Mutating a nanobody against a cyanobacterial DUF2949 protein

The target was a DUF2949 domain-containing protein from Cyanophyceae: MQPTLQTVIQPTSQPTSQPTLQQRLVKFLEHDLSIPTSAINMGLRQQEQSAPLPDNLLPMVLWQYGLITIEQLDQVFDWMEKA

The starting binder was a nanobody: QVQLVESGGGMVQPGGSLRLSCAASGFIFRDSPMSWVRRAPGKGPEWVSVILPRGGRTSYADSVEGRFTISRDNAKNTLYLQMNSLKPEDTALYYCARFGRVSDEGGLDYWGQGTQVTVSS

Co-folded model of the target and the binder:
């Protein structure tokens, strides 16, 4: 039996209306740190290819590729601690 | 040439403690974010903790938060992991890891050879 869109799209738990950590992180990067959306998307693609890292380490990937500074990385970690 | 040498592993009973050390050389340690990663038998690598270079900012995997503490001594080029309240599921080979930049020598990541931690009765 080949899966259909209906059988593949069957979440057992629907996402809440509250934003996820990653969604809030992306907004912080864009709004507070003015990181371009294209840079954030590049980091997300690299994170997906580097399977061992969880979502809360997206800032590490951005730093590794020179898309944010070490000072901005500090700000993100500080923000994550308070969020 | 980047070198990371882990030590301090061993066998302990559940509820016990261990302190891991990682001696670093071949890069500017105080400017590098550092991490611990572990690999349990039959499983892929699992990130444990990260510490930023100068501000002391840290983050932990949910499975270890409250029990493990990452720290660094930049004067000694040494990374530490204090492991308390150890459980059998913490049994793994623990690697010290450096987060590098794409422009840095040694590439984006460098891992040591690991130190074995075994928690069993």
């Amino acid at each position: 039996m080949q899966p259909t869109l209906q059988t593949v799209i069957q979440p057992t738990s629907q996402p809440t209306s509250q934003p996820t950590l990653q969604q809030r992180l992306v907004k912080f990067l864009e709004h507070d740190l003015s990181i371009p959306t294209s840079a954030i998307n590049m980091g997300l693609r690299q994170q997906e290819q580097s399977a061992p890292l969880p979502d809360n380490l997206l800032p590490m990937v951005l730093w590794q590729y020179g898309l944010i500074t070490i000072e901005q990385l500090d700000q993100v970690f500080d923000w994550m601690e308070k969020a | 040439q980047v070198q990371l040498v882990e030590s301090g592993g061993g066998m302990v009973q559940p509820g016990g403690s261990l302190r891991l050390s990682c001696a670093a050389s071949g890069f500017i340690f105080r400017d590098s974010p550092m991490s611990w990663v572990r690999r349990a038998p039959g499983k892929g690598p699992e990130w444990v903790s990260v510490i930023l270079p100068r501000g002391g900012r840290t983050s932990y995997a949910d499975s270890v938060e409250g029990r493990f503490t990452i720290s660094r001594d930049n004067a000694k080029n040494t990374l530490y992991l204090q492991m308390n309240s150890l459980k059998p599921e913490d049994t793994a080979l623990y690697y010290c890891a450096r987060f590098g930049r794409v422009s840095d020598e040694g590439g984006l990541d460098y891992w040591g050879q690991g130190t074995q931690v075994t928690v069993s009765s």

The site combined a target loop, P52 to L57, with helices bearing hydrophobic M60, W63 and F77, polar Q64, and acidic D74 and D78. The binder's framework met the loop, its CDR2 lay near target F77, and its CDR3 ran past target Q64. Residues are numbered sequentially along each chain, not by an antibody scheme. All structures and mutational effects were computed, not measured.

The first variant combined F29I, R54N, R101H and V102P, which were predicted to render the binder far less potent. Binder F29 and R54 had made no steady contact, but R101 had rested on target W63, and V102 had formed a backbone hydrogen bond with target Q64. Proline lacks an amide hydrogen and may have disrupted that pairing, though no reliable pose emerged to show it.

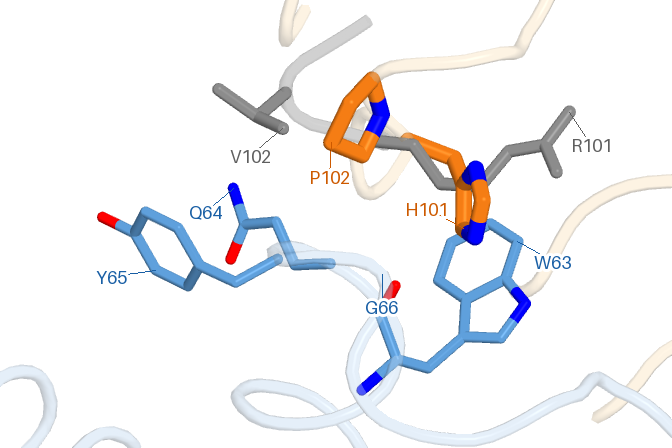
V102P and R101H near target W63, Q64 and Y65, with old side chains gray, new ones orange and target residues blue. Only one of the repeated predictions is pictured each time, with dashes for its possible hydrogen bonds; the text counts only contacts that most of the models share.

It seemed that V50G and L52I, placed in the starting design, were very unfavorable to predicted binding. Binder V50 had touched target M60 and F77, and L52 had touched target L73, D74 and F77. The variant could not be placed with confidence, perhaps because removing one side chain and rebranching the other spoiled a close hydrophobic fit.

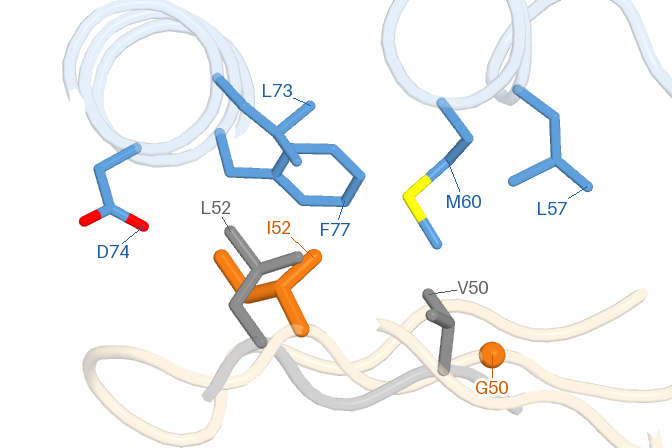
V50G and L52I beside target M60, L73 and F77.

After G100K and R101P, the binder was expected to bind much more loosely. Binder G100 and D109 had hydrogen-bonded to target Q64, and both bonds vanished, although the G107 backbone gained one. The new lysine and proline only grazed target W63 and Q64, suggesting a poorly seated CDR3.

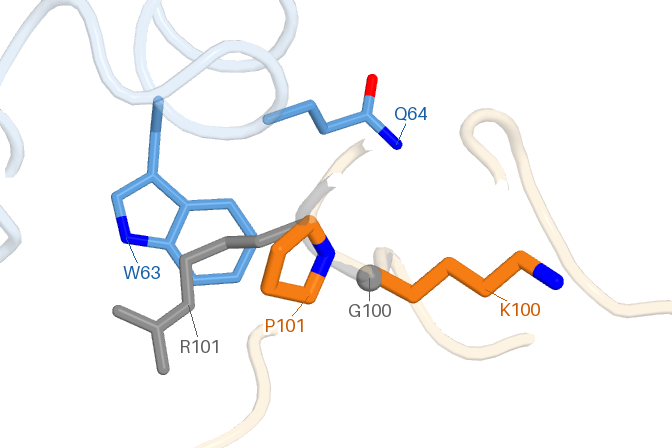
G100K and R101P beside target W63 and Q64.

The combination of F99Y, G100K, R101H and V102W was a predicted improvement and became the best design so far. Binder Y99 kept contact with target M60 and Q64 but left L53, while H101 added a hydrogen bond to the backbone of target W63. Binder K100 and W102 preserved the backbone bonds to target Q64, and the broad tryptophan ring covered Q64 as well as Y65. Elsewhere, binder R54 gained a salt bridge to target D74, and S59 lost its bond to target N56. No single mutation could be credited, but G100K and R101H had both appeared in losing variants, so a losing combination need not condemn each member.

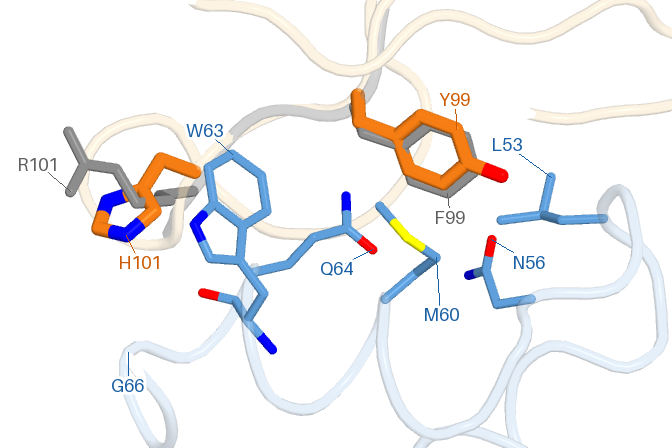
F99Y and R101H near target M60, W63 and Q64.

Adding D104E and D109F rendered the binder more potent in the prediction, and both were kept. Neither aspartate had a steady target contact by then, nor did the new E104. Binder F109, however, settled against target P52 and L53, nonpolar partners suited to an aromatic ring and a plausible source of the gain. The backbones of binder W47 and L108 also gained bonds to target D55 and Q64, respectively, while H101 lost its bond to target W63.

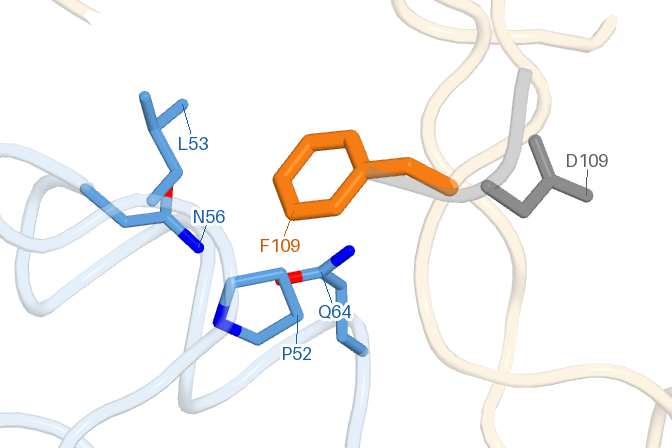
D109F near target P52, L53 and Q64.

In this new background, Y99F and W102P appeared strongly unfavorable to modelled binding. Binder F99 no longer touched target Q64, and P102 gave up the backbone pairing with it. The pose shifted, and the framework lost contacts with target L53 and D55, so the effects reached well beyond CDR3.

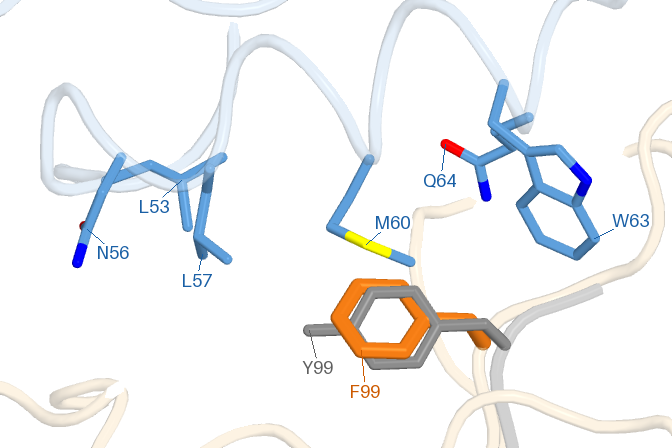
Y99F near target M60, W63 and Q64.

After R30S and S103D, the binder was predicted to bind tighter, making this the best design so far. Neither position touched the target steadily before or after, so the contacts did not explain the gain.

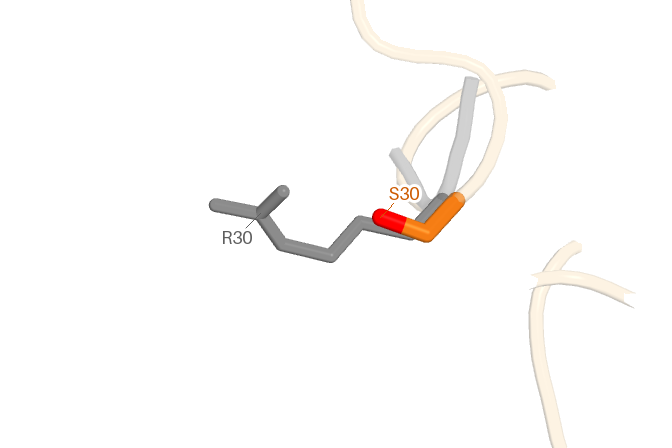
R30S, with no target residue close enough to draw.

Together, Y99F, H101P, W102V and F109V were a large computed setback. Binder P101 and V102 retained their predecessors' contacts. However, F99 lost target Q64, the smaller V109 no longer reached target P52 and L53, and binder W47 lost its bond to target D55. That pointed tentatively to positions 99 and 109.

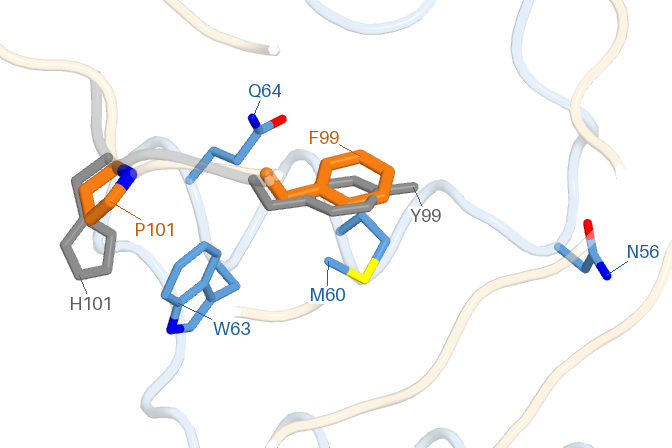
Y99F and H101P beside target M60, W63 and Q64.

L52V, R54I, H101M and W102K were predicted to leave the binder less potent. The shorter V52 lost target M60, and I54 traded the salt bridge with target D74 for packing against I70, E71 and D74. Binder M101 still met target W63, while K102 kept its backbone bond to target Q64 but stopped packing against it. A new salt bridge from binder R57 to target E81 apparently did not compensate.

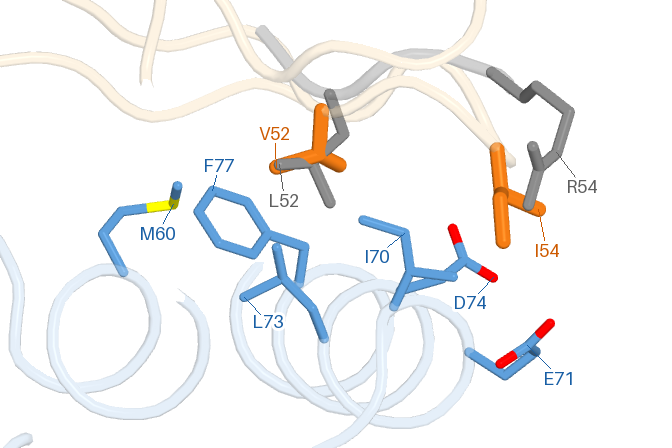
L52V and R54I among target M60, I70, E71 and D74.

It seemed that Y99F and F109N, placed in the best design so far, were highly unfavorable to predicted binding. Polar N109 hydrogen-bonded to target Q64 but abandoned P52 and L53, and binder W47 again lost its bond to target D55. Binder F99 kept the tyrosine's packing partners, so the cost may have come from the uncovered loop, the missing hydroxyl, or both.

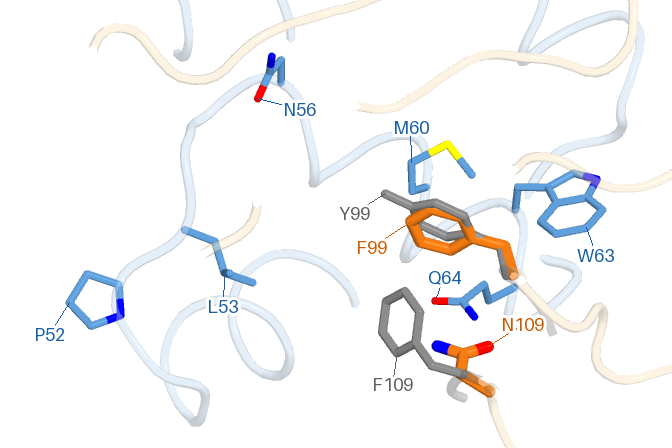
Y99F and F109N near target P52, L53, M60 and Q64.

With P53V and H101G, the binder was expected to bind more loosely. Binder P53 had rested on target I70 and H101 on target W63, and their replacements only brushed those residues. Both mutations also removed a ring and could have made their loops more flexible.

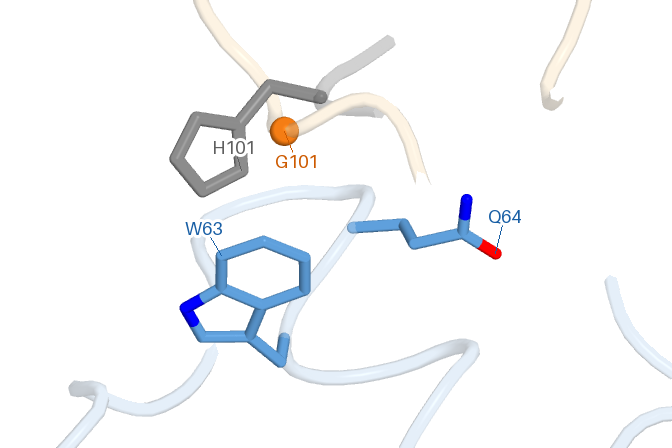
H101G beside target W63 and Q64.

Y99L with W102P was a major predicted setback. It removed the aromatic rings that had lain against target M60, Q64 and Y65, and put proline where the backbones had paired. No dependable pose was found, so the new contacts were unknown.

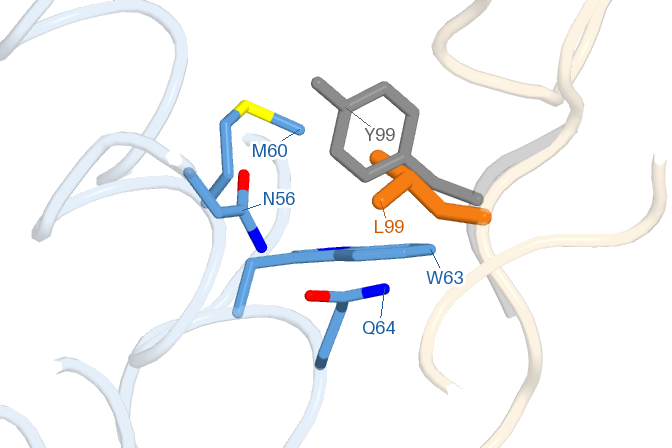
Y99L near target M60 and Q64, with the variant laid onto the earlier design's pose.

H101K and W102P rendered the modelled binder less potent. Binder K101 still lay against target W63, but P102 lost the backbone bond to target Q64 and the contact with Y65. The penalty was milder than when W102P accompanied a mutation of binder Y99, hinting that the tyrosine mattered.

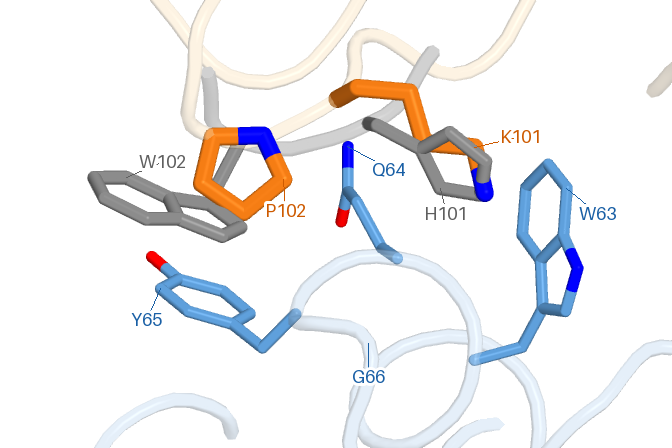
H101K and W102P near target W63, Q64 and Y65.

Y99F and H101G together appeared very unfavorable to computed binding. Binder F99 lost target Q64, G101 scarcely reached target W63, and the pose shifted, breaking framework contacts with target L53 and D55. H101G had cost less alongside P53V, which again implicated position 99 without isolating it.

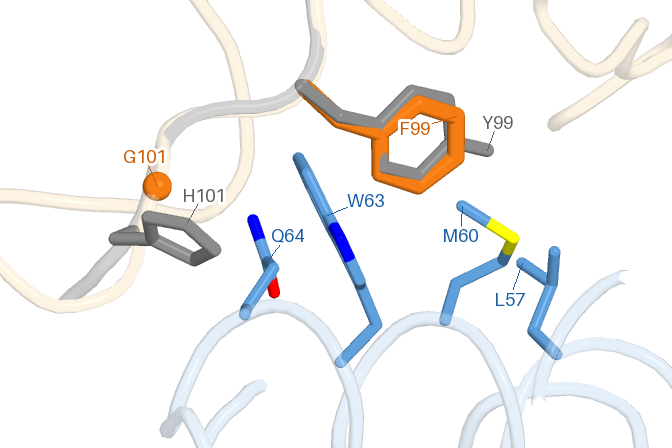
Y99F and H101G near target M60, W63 and Q64, with the old binder laid onto the new pose.

After L52W and K100T, predicted binding was far looser, and the pose was uncertain. Binder L52 had fitted against target M60, L73 and F77, where tryptophan may have been too bulky. Alternatively, the branched threonine may have disturbed the backbone bond from position 100 to target Q64.

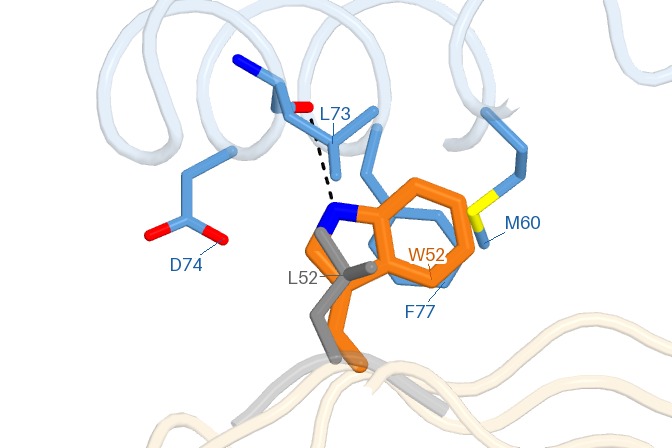
L52W among target M60, L73, D74 and F77.

Y99L with L108R was a large setback in the prediction. Binder L99 still touched target M60 and Q64, while R108 added hydrogen bonds to target S50 and Q64 but lost the leucine's contact with Y65. Framework contacts with target L53 and D55 also disappeared. The extra polar bonds seemingly could not offset these losses.

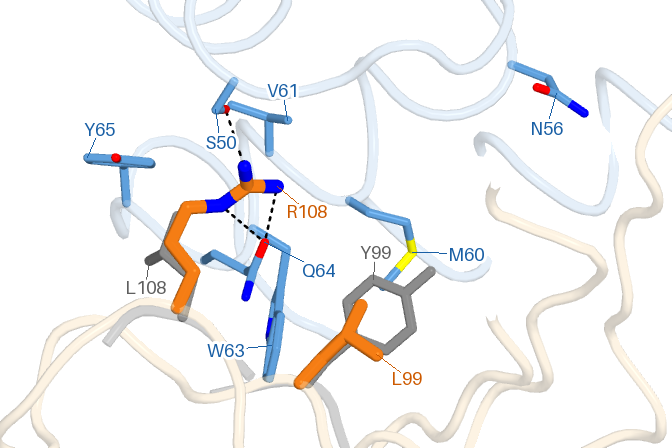
Y99L and L108R near target S50, M60, Q64 and Y65.

V50W and L52F were predicted to render the binder far less potent, and no trustworthy pose emerged. The original valine and leucine had both nestled against target M60 and F77. Two larger aromatic side chains probably crowded this patch, despite matching its hydrophobic character.

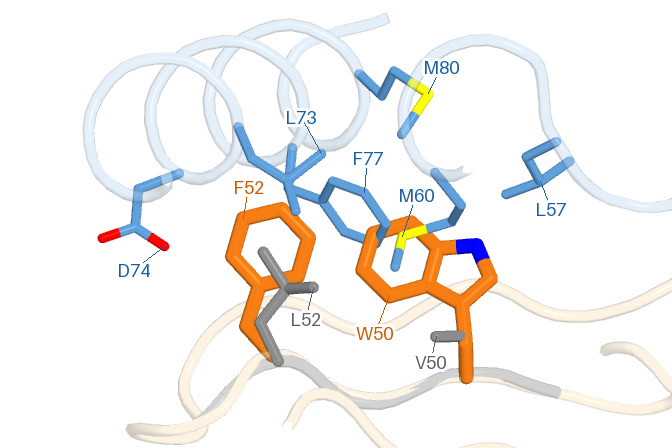
V50W and L52F near target M60, L73 and F77, with the variant laid onto the earlier design's pose.

The best design overall carried R30S, F99Y, G100K, R101H, V102W, S103D, D104E and D109F. It had a confidently modelled interface and was predicted to bind far better than the starting nanobody.

Its sequence was: QVQLVESGGGMVQPGGSLRLSCAASGFIFSDSPMSWVRRAPGKGPEWVSVILPRGGRTSYADSVEGRFTISRDNAKNTLYLQMNSLKPEDTALYYCARYKHWDEEGGLFYWGQGTQVTVSS

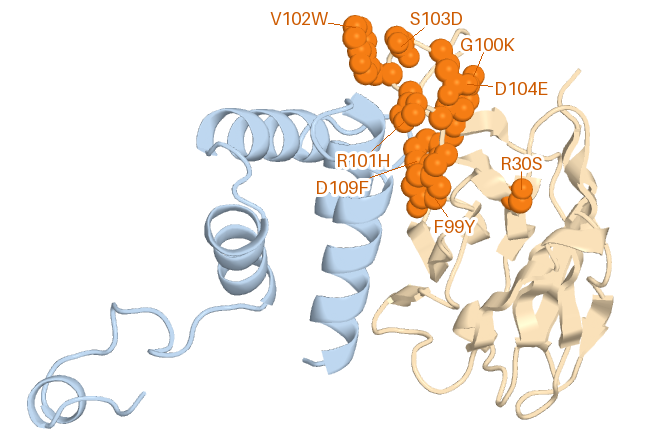
The final complex, with the target pale blue, the binder pale orange and side chains that differ from the start as orange spheres.

The predictions favored a CDR3 that held target Q64 through backbone hydrogen bonds from positions 100, 102 and 108, with rings and nonpolar side chains around them. These were tyrosine at 99 against target M60 and Q64, histidine at 101 against target W63, and tryptophan at 102 and leucine at 108 against target Q64 and Y65. Phenylalanine at 109 joined framework V37, W47 and W111 in covering the target loop. In CDR2, the predictions favored moderately sized hydrophobic residues at 50 and 52, proline at 53 against target I70, and arginines at 54 and 57 facing the acidic patch of target D74 and D78.

Because mutations always came in groups, the cautions are inferences. The predictions favored designs that avoided replacing binder Y99, putting proline at 102, putting glycine or proline at 101, making 108 charged or 109 small or polar, or reshaping the side chains at 50 and 52.